Researcher: The target is the putative Se/S carrier protein-like domain-containing protein from unclassified Nitrospinota, and the binder is an antibody Fv with two chains, VH and VL. Numbering runs sequentially along each chain. These are the starting sequences.

Target: MIEENIALFISTHETLRAEKILKSENIDFKTVIKPRTITSECGFGLKFNSHYREKILIICKNNNLRLIGIFISIGKDIWKKIELN

Starting design: VH: QVQLVQSGAEVKKPGASVKVSCKASGYTLTSGSISWVRQAPGQGIEWMGWILTRFGNANYAQKVQGRVTMTTDRSTSTAYMDLRSLRSDDTAVYYCARQGNTSPGGKNKEYLIAVWGQGTTVTVSS VL: DVVMTQSPLSLPVTLGQPASISCRSSQSLLLSDGSSGLNWFQQRPGQSPRRLIYKASNRDSGVPDRFSGSGSGTDFTLKISRVEAEDVGFYYCMQNVVSPATFGGGTKVEIK

Backbone model:
């Protein structure tokens, strides 16, 4: 199964900045409530298809977006942090 | 109206290079990505790569890695695909394409390659 | 890379009759929302490809009702309920879920 990805940023401010930047780059994403199984804190993440992952990583780097990580679904309500090199 | 207008047909000898242009019309090529594909005579469509137009980062298909360079010129809203060391099996129609807009209220459309250039025929023959 | 296999390669049809084109992917195209990331494109003679169907079964804007897509996971079908003369051309399935994007080999639809 090709999985949906959730990107998490260090703050709500960074998440809003990421939304604006990714929208301007025509990345198809949806803002979602952060799954509790990733962290216990309330917050938002950006959900996108794995096809966009490489583009999103490049965009984040070029804009100095402070990314905590990208998480993929590996089962019902189970998320795994992707190792980023 | 958004359009991608490509450069004209090219006839090349093996070992030469070709640089195909793809000019955006109806919007500025300041963001998003441009993909390049090709279609050999009587064959299916083969993906060659994409470039992020704002930043210049590109990703190339393994089959053409090392022989292709994709670039953009933001001042002219033009993307380029430069294919070097041409072989007869590079004979094809080359297309640029960009992701279409997600419609308001539309479903998740993460695969929209909806705007295509008219194509550029490249013929490689001795 | 994900291999997309289409059949048949050539499909001669009689006007007004149905046509069916099959596409199989070498790995699942299922998304977490239960849909499949499979697209169908039409390329009329001398024209650029045009998208007909996205996410396996959704018609793109302006695509006639006679076109329908079905299937899930690895097996997909494009159907034309009643073939018209303007439907002549090539049809391609395509996935853009796993990088790099890959296309099927194409199916030529022609009037016999």
């Amino acid at each position: 199964m090709i999985e949906e990805n959730i990107a998490l940023f260090i703050s709500t401010h960074e998440t809003l900045r990421a939304e604006k930047i990714l929208k301007s780059e025509n990345i198809d994403f949806k803002t979602v409530i952060k799954p509790r199984t990733i962290t216990s804190e309330c917050g938002f993440g950006l959900k996108f298809n794995s096809h966009y992952r490489e583009k999103i990583l490049i965009i984040c780097k070029n804009n100095n977006l402070r990314l905590i990580g990208i998480f993929i679904s590996i089962g019902k309500d189970i998320w795994k942090k992707i190792e980023l090199n | 109206q958004v359009q991608l207008v490509q450069s004209g047909a090219e006839v090349k000898k093996p070992g030469a290079s070709v640089k195909v242009s793809c000019k955006a019309s109806g919007y500025t090529l300041t963001s998003g990505s441009i993909s390049w594909v090709r279609q050999a005579p009587g064959q299916g469509i083969e993906w060659m790569g994409w470039i992020l137009t704002r930043f210049g980062n590109a990703n190339y298909a393994q089959k053409v890695q090392g022989r292709v360079t994709m670039t953009t010129d933001r001042s002219t809203s033009t993307a380029y695909m430069d294919l070097r060391s041409l072989r007869s099996d590079d004979t094809a129609v080359y297309y640029c394409a960009r992701q279409g807009n997600t419609s308001p209220g539309g479903k998740n459309k993460e695969y929209l390659i909806a705007v295509w250039g008219q194509g550029t025929t490249v013929t490689v023959s001795s | 890379d994900v291999v997309m296999t289409q059949s048949p390669l050539s499909l001669p049809v009689t006007l007004g009759q149905p046509a069916s084109i099959s596409c199989r992917s070498s790995q699942s195209l299922l998304l977490s929302d239960g849909s499949s990331g499979l697209n169908w494109f039409q390329q009329r003679p001398g024209q650029s490809p045009r998208r007909l169907i996205y996410k396996a079964s959704n018609r793109d804007s302006g695509v006639p009702d006679r076109f329908s897509g079905s299937g899930s996971g690895t097996d997909f079908t494009l159907k034309i309920s009643r073939v018209e003369a303007e439907d002549v051309g090539f049809y391609y399935c395509m996935q853009n879920v796993v990088s790099p994007a890959t296309f099927g080999g194409g199916t030529k639809v022609e009037i016999k």

How does the starting design sit?

Modeller: In the computed pose, VH covers the target's helices. VH W50 and L52 pack on target K55 and I58, F55 packs on E25, I59 and N62, and R54 forms a salt bridge with E25. VL sits near the target's start: L30 against M1, V97 and V98 against I2, S32 against E4, N96 on H51. None of this is measured. Poses and outcomes alike are computed, with each sequence change judged by how a structure prediction model rates the interface.

Researcher: First, L to P at VH position 52, N to F at VH 108 and V to T at VL 98. L52 packs on target K55 and I58, N108 only grazes D28, and V98 packs on I2. Do these make the association less stable?

Modeller: Yes, it is predicted to become far less stable, so the starting design remains the parent. The variant has no pose clear enough to read contacts from. Proline's rigidity and the loss of greasy surface at VL 98 are plausible reasons, but the three are not separated.

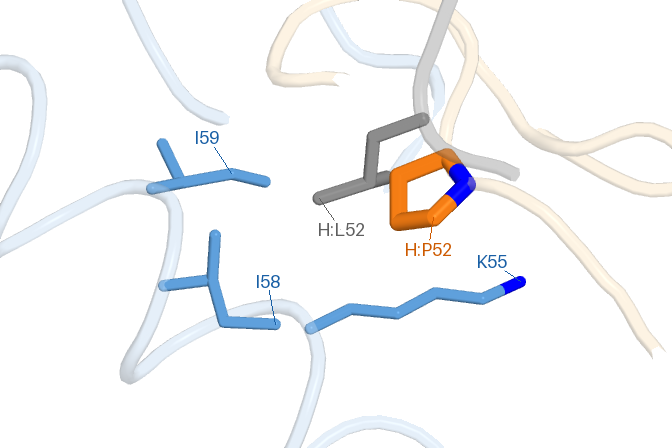
Close-up of L to P at VH position 52, laid onto the earlier design's pose, with the old side chain gray, the new one orange and target K55, I58 and I59 blue. Each close-up shows one of several predicted models, with close polar atoms joined by dashes; the text follows the consensus of the predictions, so the two can differ.

Researcher: L to I at VL position 30 with L to R at VL 31: good idea or bad idea for binding? L30 packs on target M1 and shares a backbone H-bond with I2; L31 lies loosely near M1, I2 and N49.

Modeller: Neither, really. Predicted binding holds steady, and the parent stays. I30 keeps only a light touch on I2, and R31 finds no lasting partner. VL V97 gains a backbone H-bond with target H51 while VH S31 loses its packing on E25, which may be why little changes overall.

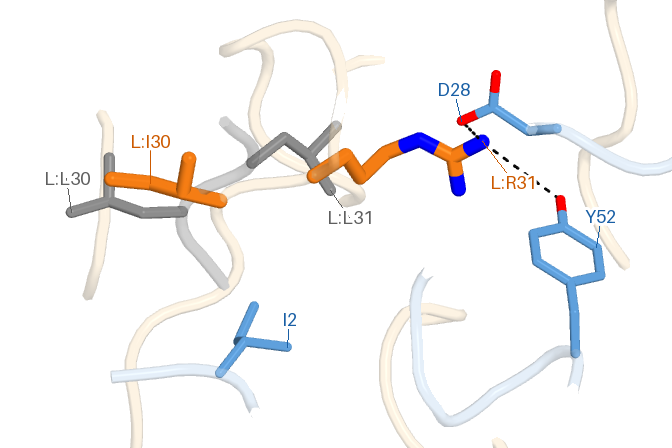
Close-up of L to R at VL position 31 and L to I at VL position 30, with the old binder laid onto the new pose and target I2, D28 and Y52 drawn.

Researcher: Next, N to K at VH position 57 and V to R at VL 97. N57 packs on target I58 and H-bonds to N62, and V97 packs on I2. Is this variant a poorer binder than the parent?

Modeller: Yes, a far poorer one by prediction, and the parent is kept. The interface can't be placed reliably, so no new contacts can be named. Both replacements put a long, charged chain where the old residue packs on an isoleucine, a likely mismatch, though either could be to blame.

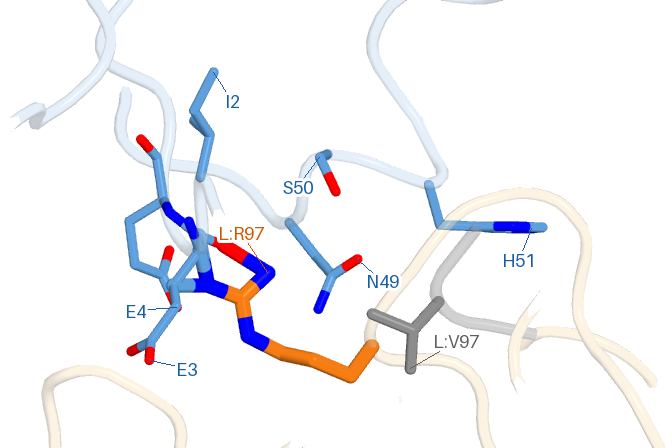
Close-up of V to R at VL position 97, with target I2, E3, E4, N49, S50 and H51 drawn.

Researcher: Characterise the binding outcome of F to M at VH position 55 with S to D at VL 32. F55 packs on target E25, I59 and N62; S32 packs on E4.

Modeller: Severely impaired binding, as modelled, and the parent stands. The pose is too uncertain to interpret. Methionine gives up the aromatic ring, and aspartate brings a negative charge towards target E4, also negative. Either may contribute.

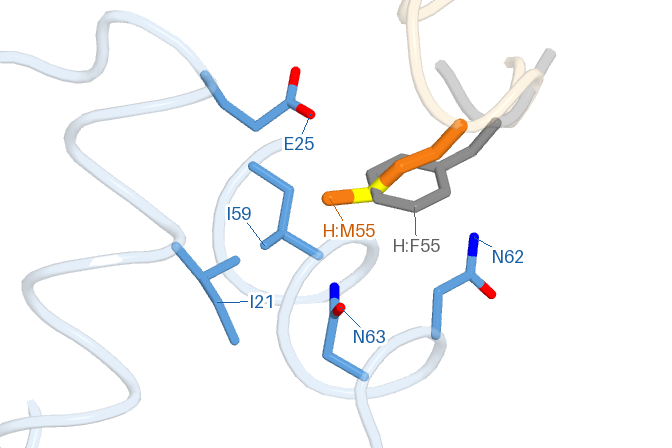
Close-up of F to M at VH position 55, with target I21, E25, I59, N62 and N63 drawn.

Researcher: E to N at VH position 110 and L to G at VL 30. E110 makes backbone H-bonds to target D28 and Y52, with its own charge close to D28's like charge. L30 packs on M1 and pairs with I2 through the backbone. Is the association less stable?

Modeller: No, predicted stability is about the same, and the parent is unchanged. N110 merely brushes D28, and G30 does likewise with M1 and I2. Relief from the like charges may offset the lost contacts, but that is a guess.

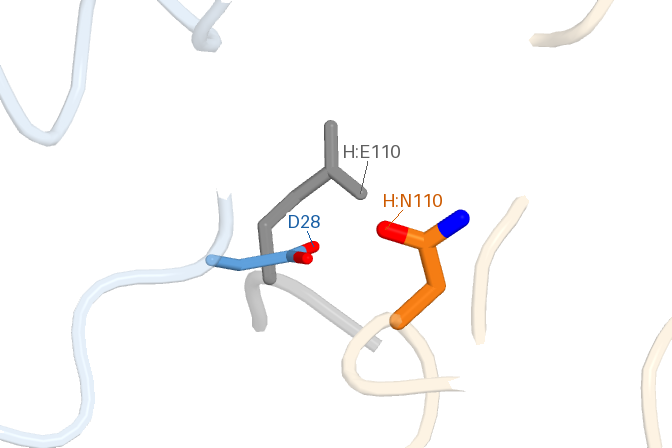
Close-up of E to N at VH position 110, with the old binder laid onto the new pose and target D28 drawn.

Researcher: F to Y at VH position 55, L to H at VL 31 and S to E at VL 99: good or bad for binding? F55 packs on target E25, I59 and N62, L31 is loosely placed near M1, I2 and N49, and S99 touches nothing steadily.

Modeller: Good idea; predicted affinity rises, and this variant becomes the parent. Y55 keeps all the packing of F55 and adds H-bonds to target E25 and N63. H31 H-bonds to and packs on N49, while E99 sits loosely by H51 and E54. An aromatic ring that can also H-bond suits this mixed patch, though the three replacements share the gain.

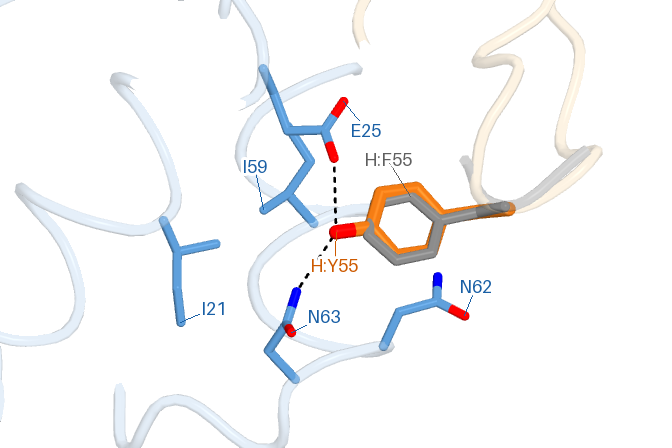
Close-up of F to Y at VH position 55, with target I21, E25, I59, N62 and N63 drawn.

Researcher: From that parent, three VH replacements: S to Q at position 31, N to I at 57 and T to Y at 102. S31 H-bonds to the backbone of target S24, N57 packs on I58, and T102 has no steady contact. Is it a poorer binder?

Modeller: Yes, a poorer one by prediction, and the parent stays. Q31 loses the H-bond and only skims S24 and E25. I57 still packs on I58, and Y102 newly packs on N26 and D28. The lost H-bond may matter, but the contacts don't settle it.

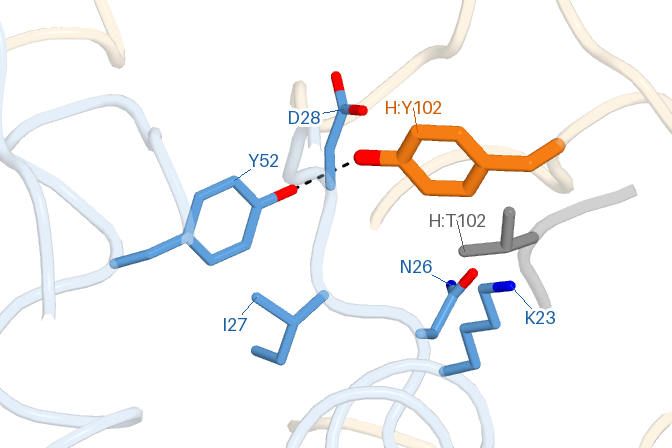
Close-up of T to Y at VH position 102, with target K23, N26, I27, D28 and Y52 drawn.

Researcher: Characterise Y to L at VH position 55, V to I at VL 97 and E to Q at VL 99. Y55 H-bonds to target E25 and N63 and packs on E25, I59 and N62. V97 packs on I2 and pairs with H51 through the backbone; E99 is loosely near H51 and E54.

Modeller: Binding is predicted to be badly impaired, and the parent is retained. There is no trustworthy pose to inspect. Leucine is greasy but has neither ring nor hydroxyl, a probable cost at position 55, with the other two replacements not ruled out.

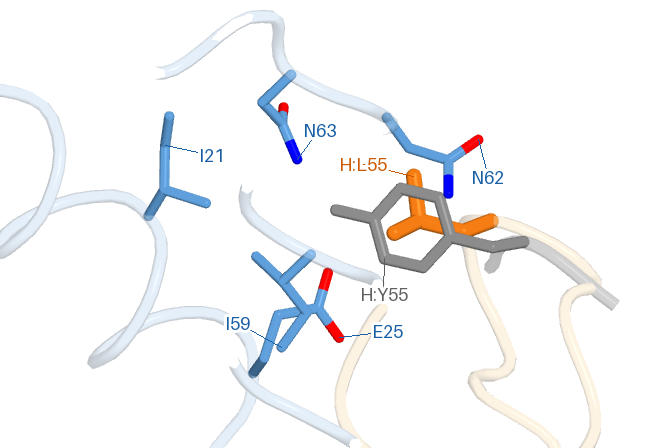
Close-up of Y to L at VH position 55, with target I21, E25, I59, N62 and N63 drawn.

Researcher: G to K at VH position 32 and W to Y at VH 50. G32 makes a backbone H-bond to target E25, and W50 packs on E54, K55 and I58. Does the association lose stability?

Modeller: Yes, a great deal of it in the model, so the parent holds. The new arrangement can't be resolved. Tyrosine is smaller than tryptophan and may fill less of the space over the helix, while lysine adds bulk where glycine has none; the two effects are not separated.

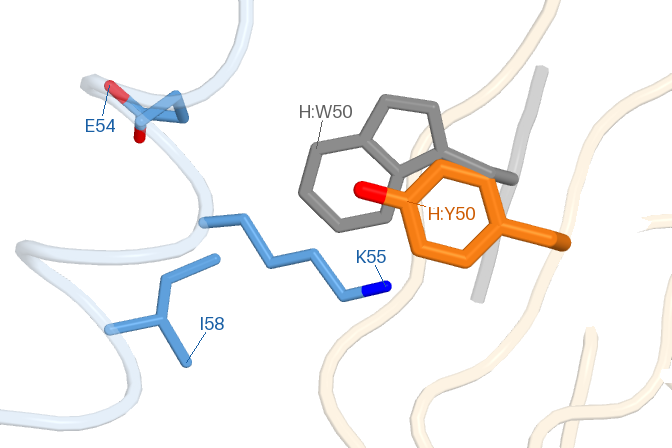
Close-up of W to Y at VH position 50, with target E54, K55 and I58 drawn.

Researcher: S to L at VH position 31 with Y to H at VH 55: good idea or bad? S31 H-bonds to the backbone of target S24, and Y55 holds E25, I59, N62 and N63.

Modeller: Bad idea; predicted binding drops sharply, and the parent remains. Again, the contacts can't be read with any confidence. Leucine can't make the side-chain H-bond of S31, and histidine has a smaller ring than tyrosine. Which matters more is open.

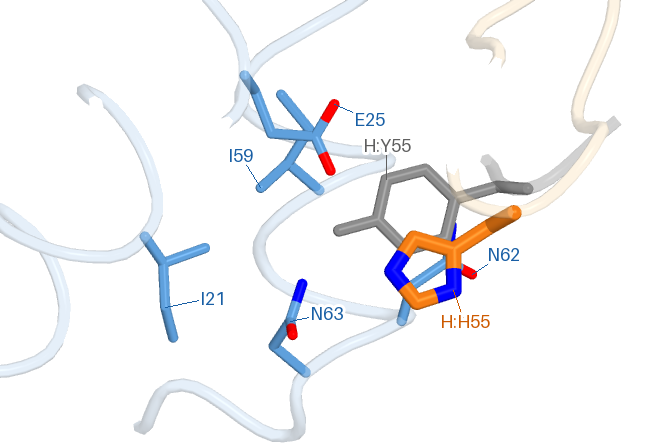
Close-up of Y to H at VH position 55, with target I21, E25, I59, N62 and N63 drawn.

Researcher: S to G at VH position 31 and Q to E at VH 99. S31 has that H-bond to the backbone of target S24; Q99 sits loosely among N26, Y52 and K55. Is this a poorer binder than the parent?

Modeller: No, it is predicted to be a better one, and it becomes the new parent. E99 forms a salt bridge with target K55, a natural match of opposite charges. G31 now only grazes S24 and E25, and VL H31 loses its H-bond to N49. The salt bridge is the likelier source of the gain, but the pair is not split.

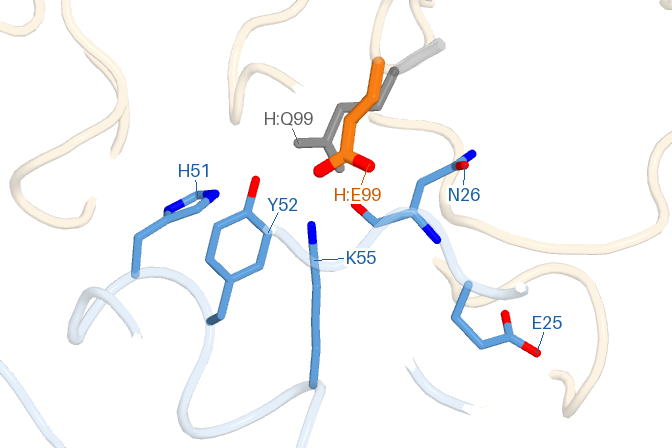
Close-up of Q to E at VH position 99, with target E25, N26, H51, Y52 and K55 drawn.

Researcher: Characterise G to F at VH position 31, S to A at VL 28 and L to V at VL 30. G31 is only lightly near target S24 and E25, S28 is just within reach of I2, and L30 has a backbone H-bond with I2.

Modeller: Impaired binding, by prediction, and the parent stays. F31 packs on E25 and N26, and VL H31 regains its H-bond to N49. However, V30 loses the backbone H-bond, A28 loses its touch, and VL N96 drops its H-bond to H51. Those losses may outweigh the added packing.

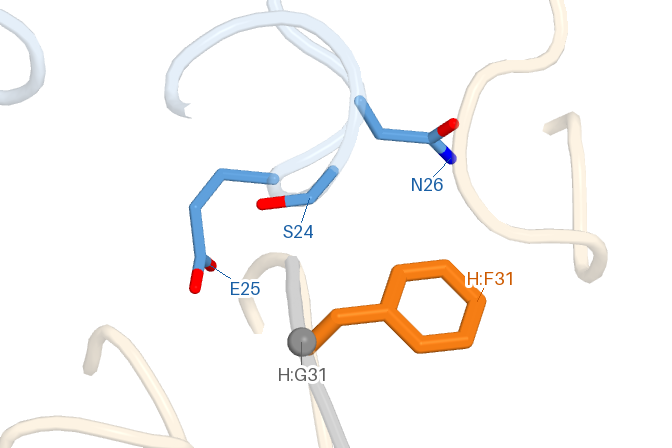
Close-up of G to F at VH position 31, with target S24, E25 and N26 drawn.

Researcher: L to M at VH position 52, N to T at VH 59 and L to M at VL 30. L52 packs on target K55 and I58, N59 has no steady contact, and L30 keeps its backbone H-bond with I2. Less stable?

Modeller: Yes, somewhat less stable as computed; the parent is kept. Yet M52 packs on K55, I58 and I59, T59 H-bonds to E54, and M30 preserves the backbone H-bond. On the debit side, VL N96 loses its H-bond to H51 and VL E99 comes near the like charge of E54. The contacts only partly explain the result.

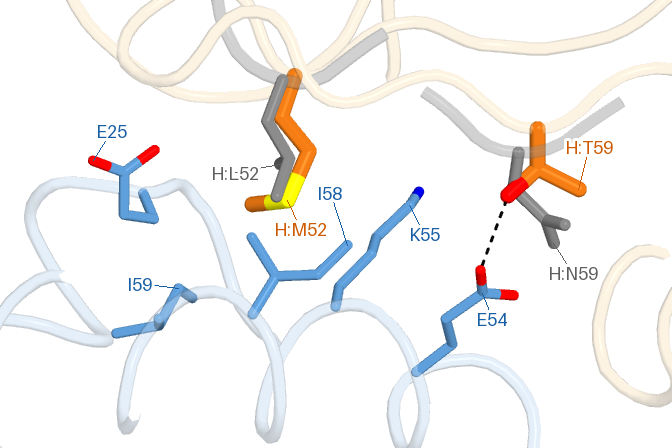
Close-up of L to M at VH position 52 and N to T at VH position 59, with target E25, E54, K55, I58 and I59 drawn.

Researcher: G to V at VH position 106 and A to E at VL 101, neither old residue touching the target steadily. Good idea or bad?

Modeller: Neither; predicted binding is level, and the parent stays. V106 still touches nothing. E101 H-bonds to and packs on target H51, but VL N96 loses its own H-bond there, so one contact may simply replace another.

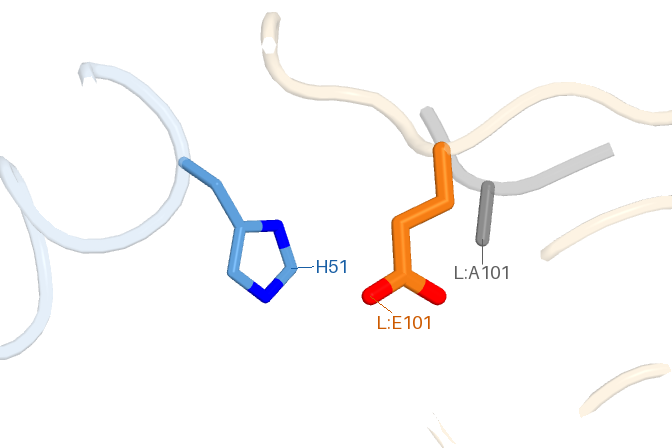
Close-up of A to E at VL position 101, with target H51 drawn.

Researcher: G to N at VH position 31, Y to L at VH 111 and S to L at VL 32. G31 is barely in contact, Y111 packs on target D28 and Y52 with a backbone H-bond to Y52, and S32 H-bonds to E4. A poorer binder?

Modeller: Yes, poorer by prediction, and the parent holds. N31 does gain packing on S24 and E25 and an H-bond to the backbone of S24. But L111 loses all steady contact, and L32 packs on E4 without the H-bond. The loss at 111 looks the most telling, though it is not isolated.

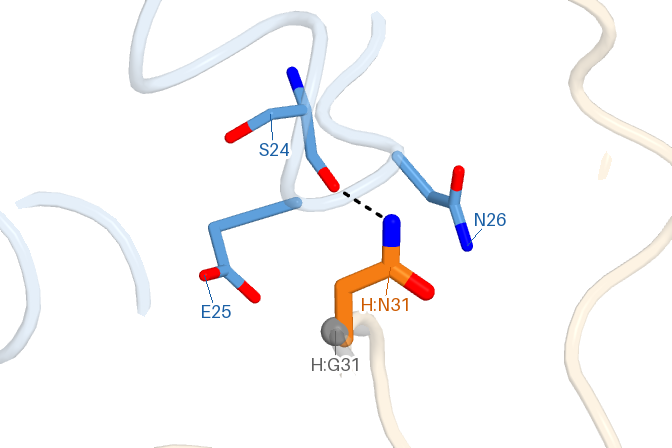
Close-up of G to N at VH position 31, with target S24, E25 and N26 drawn.

Researcher: Characterise three VH replacements: G to V at position 32, S to T at 33 and Y to I at 55. G32 has its backbone H-bond to target E25, S33 H-bonds to K55, and Y55 grips E25, I59, N62 and N63.

Modeller: Strongly impaired binding is predicted, and the parent stays. V32 only brushes N26, T33 packs on K55 without the H-bond, and I55 keeps I59 and N62 but loses E25 and N63. Three polar links vanish together, a reasonable explanation that leaves the shares unknown.

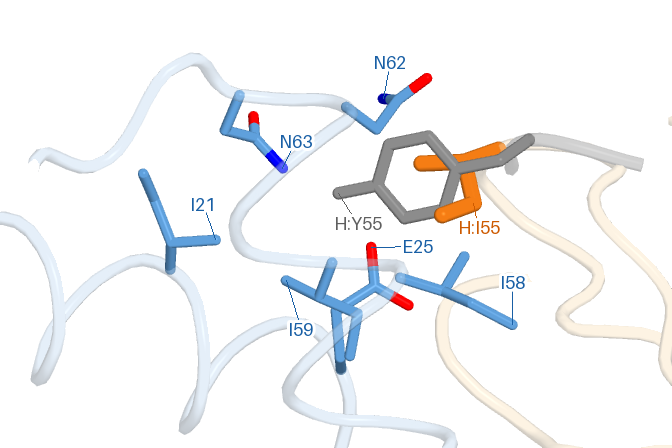
Close-up of Y to I at VH position 55, with target I21, E25, I58, I59, N62 and N63 drawn.

Researcher: Y to R at VH position 55 with S to G at VL 28. Y55 has the same contacts as before, and S28 lightly touches target I2. Does the association weaken?

Modeller: Yes, it is predicted to become far less stable, and the parent is not replaced. R55 packs on N62 and H-bonds to its backbone, but abandons E25, I59 and N63. G28 still only skims M1 and I2, so position 55 is the likelier cause; arginine lacks the ring that covers I59.

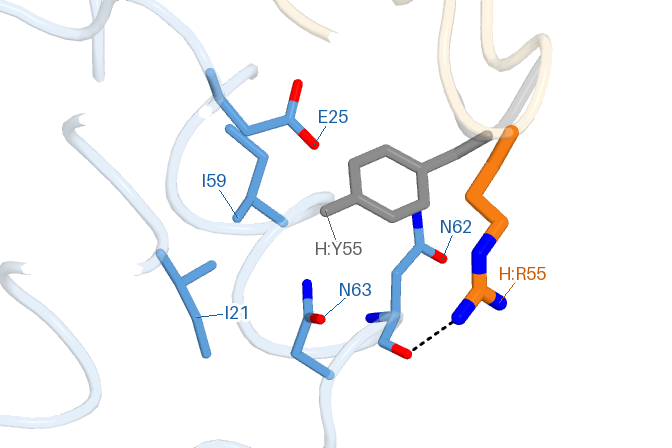
Close-up of Y to R at VH position 55, with target I21, E25, I59, N62 and N63 drawn.

Researcher: So which design stands at the end?

Modeller: The variant with G31 and E99 in VH, built on the one with VH Y55, VL H31 and VL E99. It is predicted to be far better than the start, with a moderately confident interface.

Final design: VH: QVQLVQSGAEVKKPGASVKVSCKASGYTLTGGSISWVRQAPGQGIEWMGWILTRYGNANYAQKVQGRVTMTTDRSTSTAYMDLRSLRSDDTAVYYCAREGNTSPGGKNKEYLIAVWGQGTTVTVSS VL: DVVMTQSPLSLPVTLGQPASISCRSSQSLLHSDGSSGLNWFQQRPGQSPRRLIYKASNRDSGVPDRFSGSGSGTDFTLKISRVEAEDVGFYYCMQNVVEPATFGGGTKVEIK

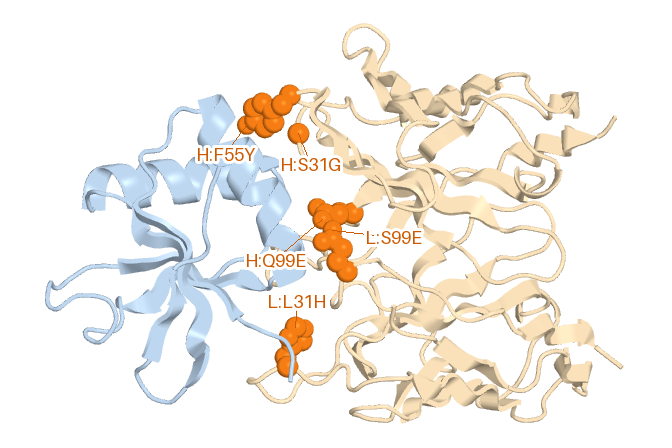
The whole final complex, with the target pale blue, the binder pale orange and the side chains that differ from the start shown as orange spheres.

Researcher: What does this target want from a binder?

Modeller: The predictions favor a VH-led interface over the helices. Position 55 wants a large aromatic ring, best as tyrosine, which packs on target I59 and N62 and H-bonds to E25 and N63; every variant with M, L, H, I or R there fares far worse, always alongside other changes. W50 and L52 supply greasy cover for K55 and I58, and proline at 52 is best avoided. Small G32 and S33 look worth keeping. Position 31 seems to suit a small residue, since Q, L, F and N all appear in weaker variants.

Charge should be matched: an acid at VH 99 for target K55, and R54, never varied, for E25. VH Y111 is worth keeping against D28 and Y52. On VL, V97 suits I2, S32 suits E4 and N96 suits H51; arginine at 97 and an acid at 32 are risky. VL 30 is more forgiving, with I and G both appearing in variants that hold level. Most of these lessons come from combined replacements, so single changes would be the fairest next comparison.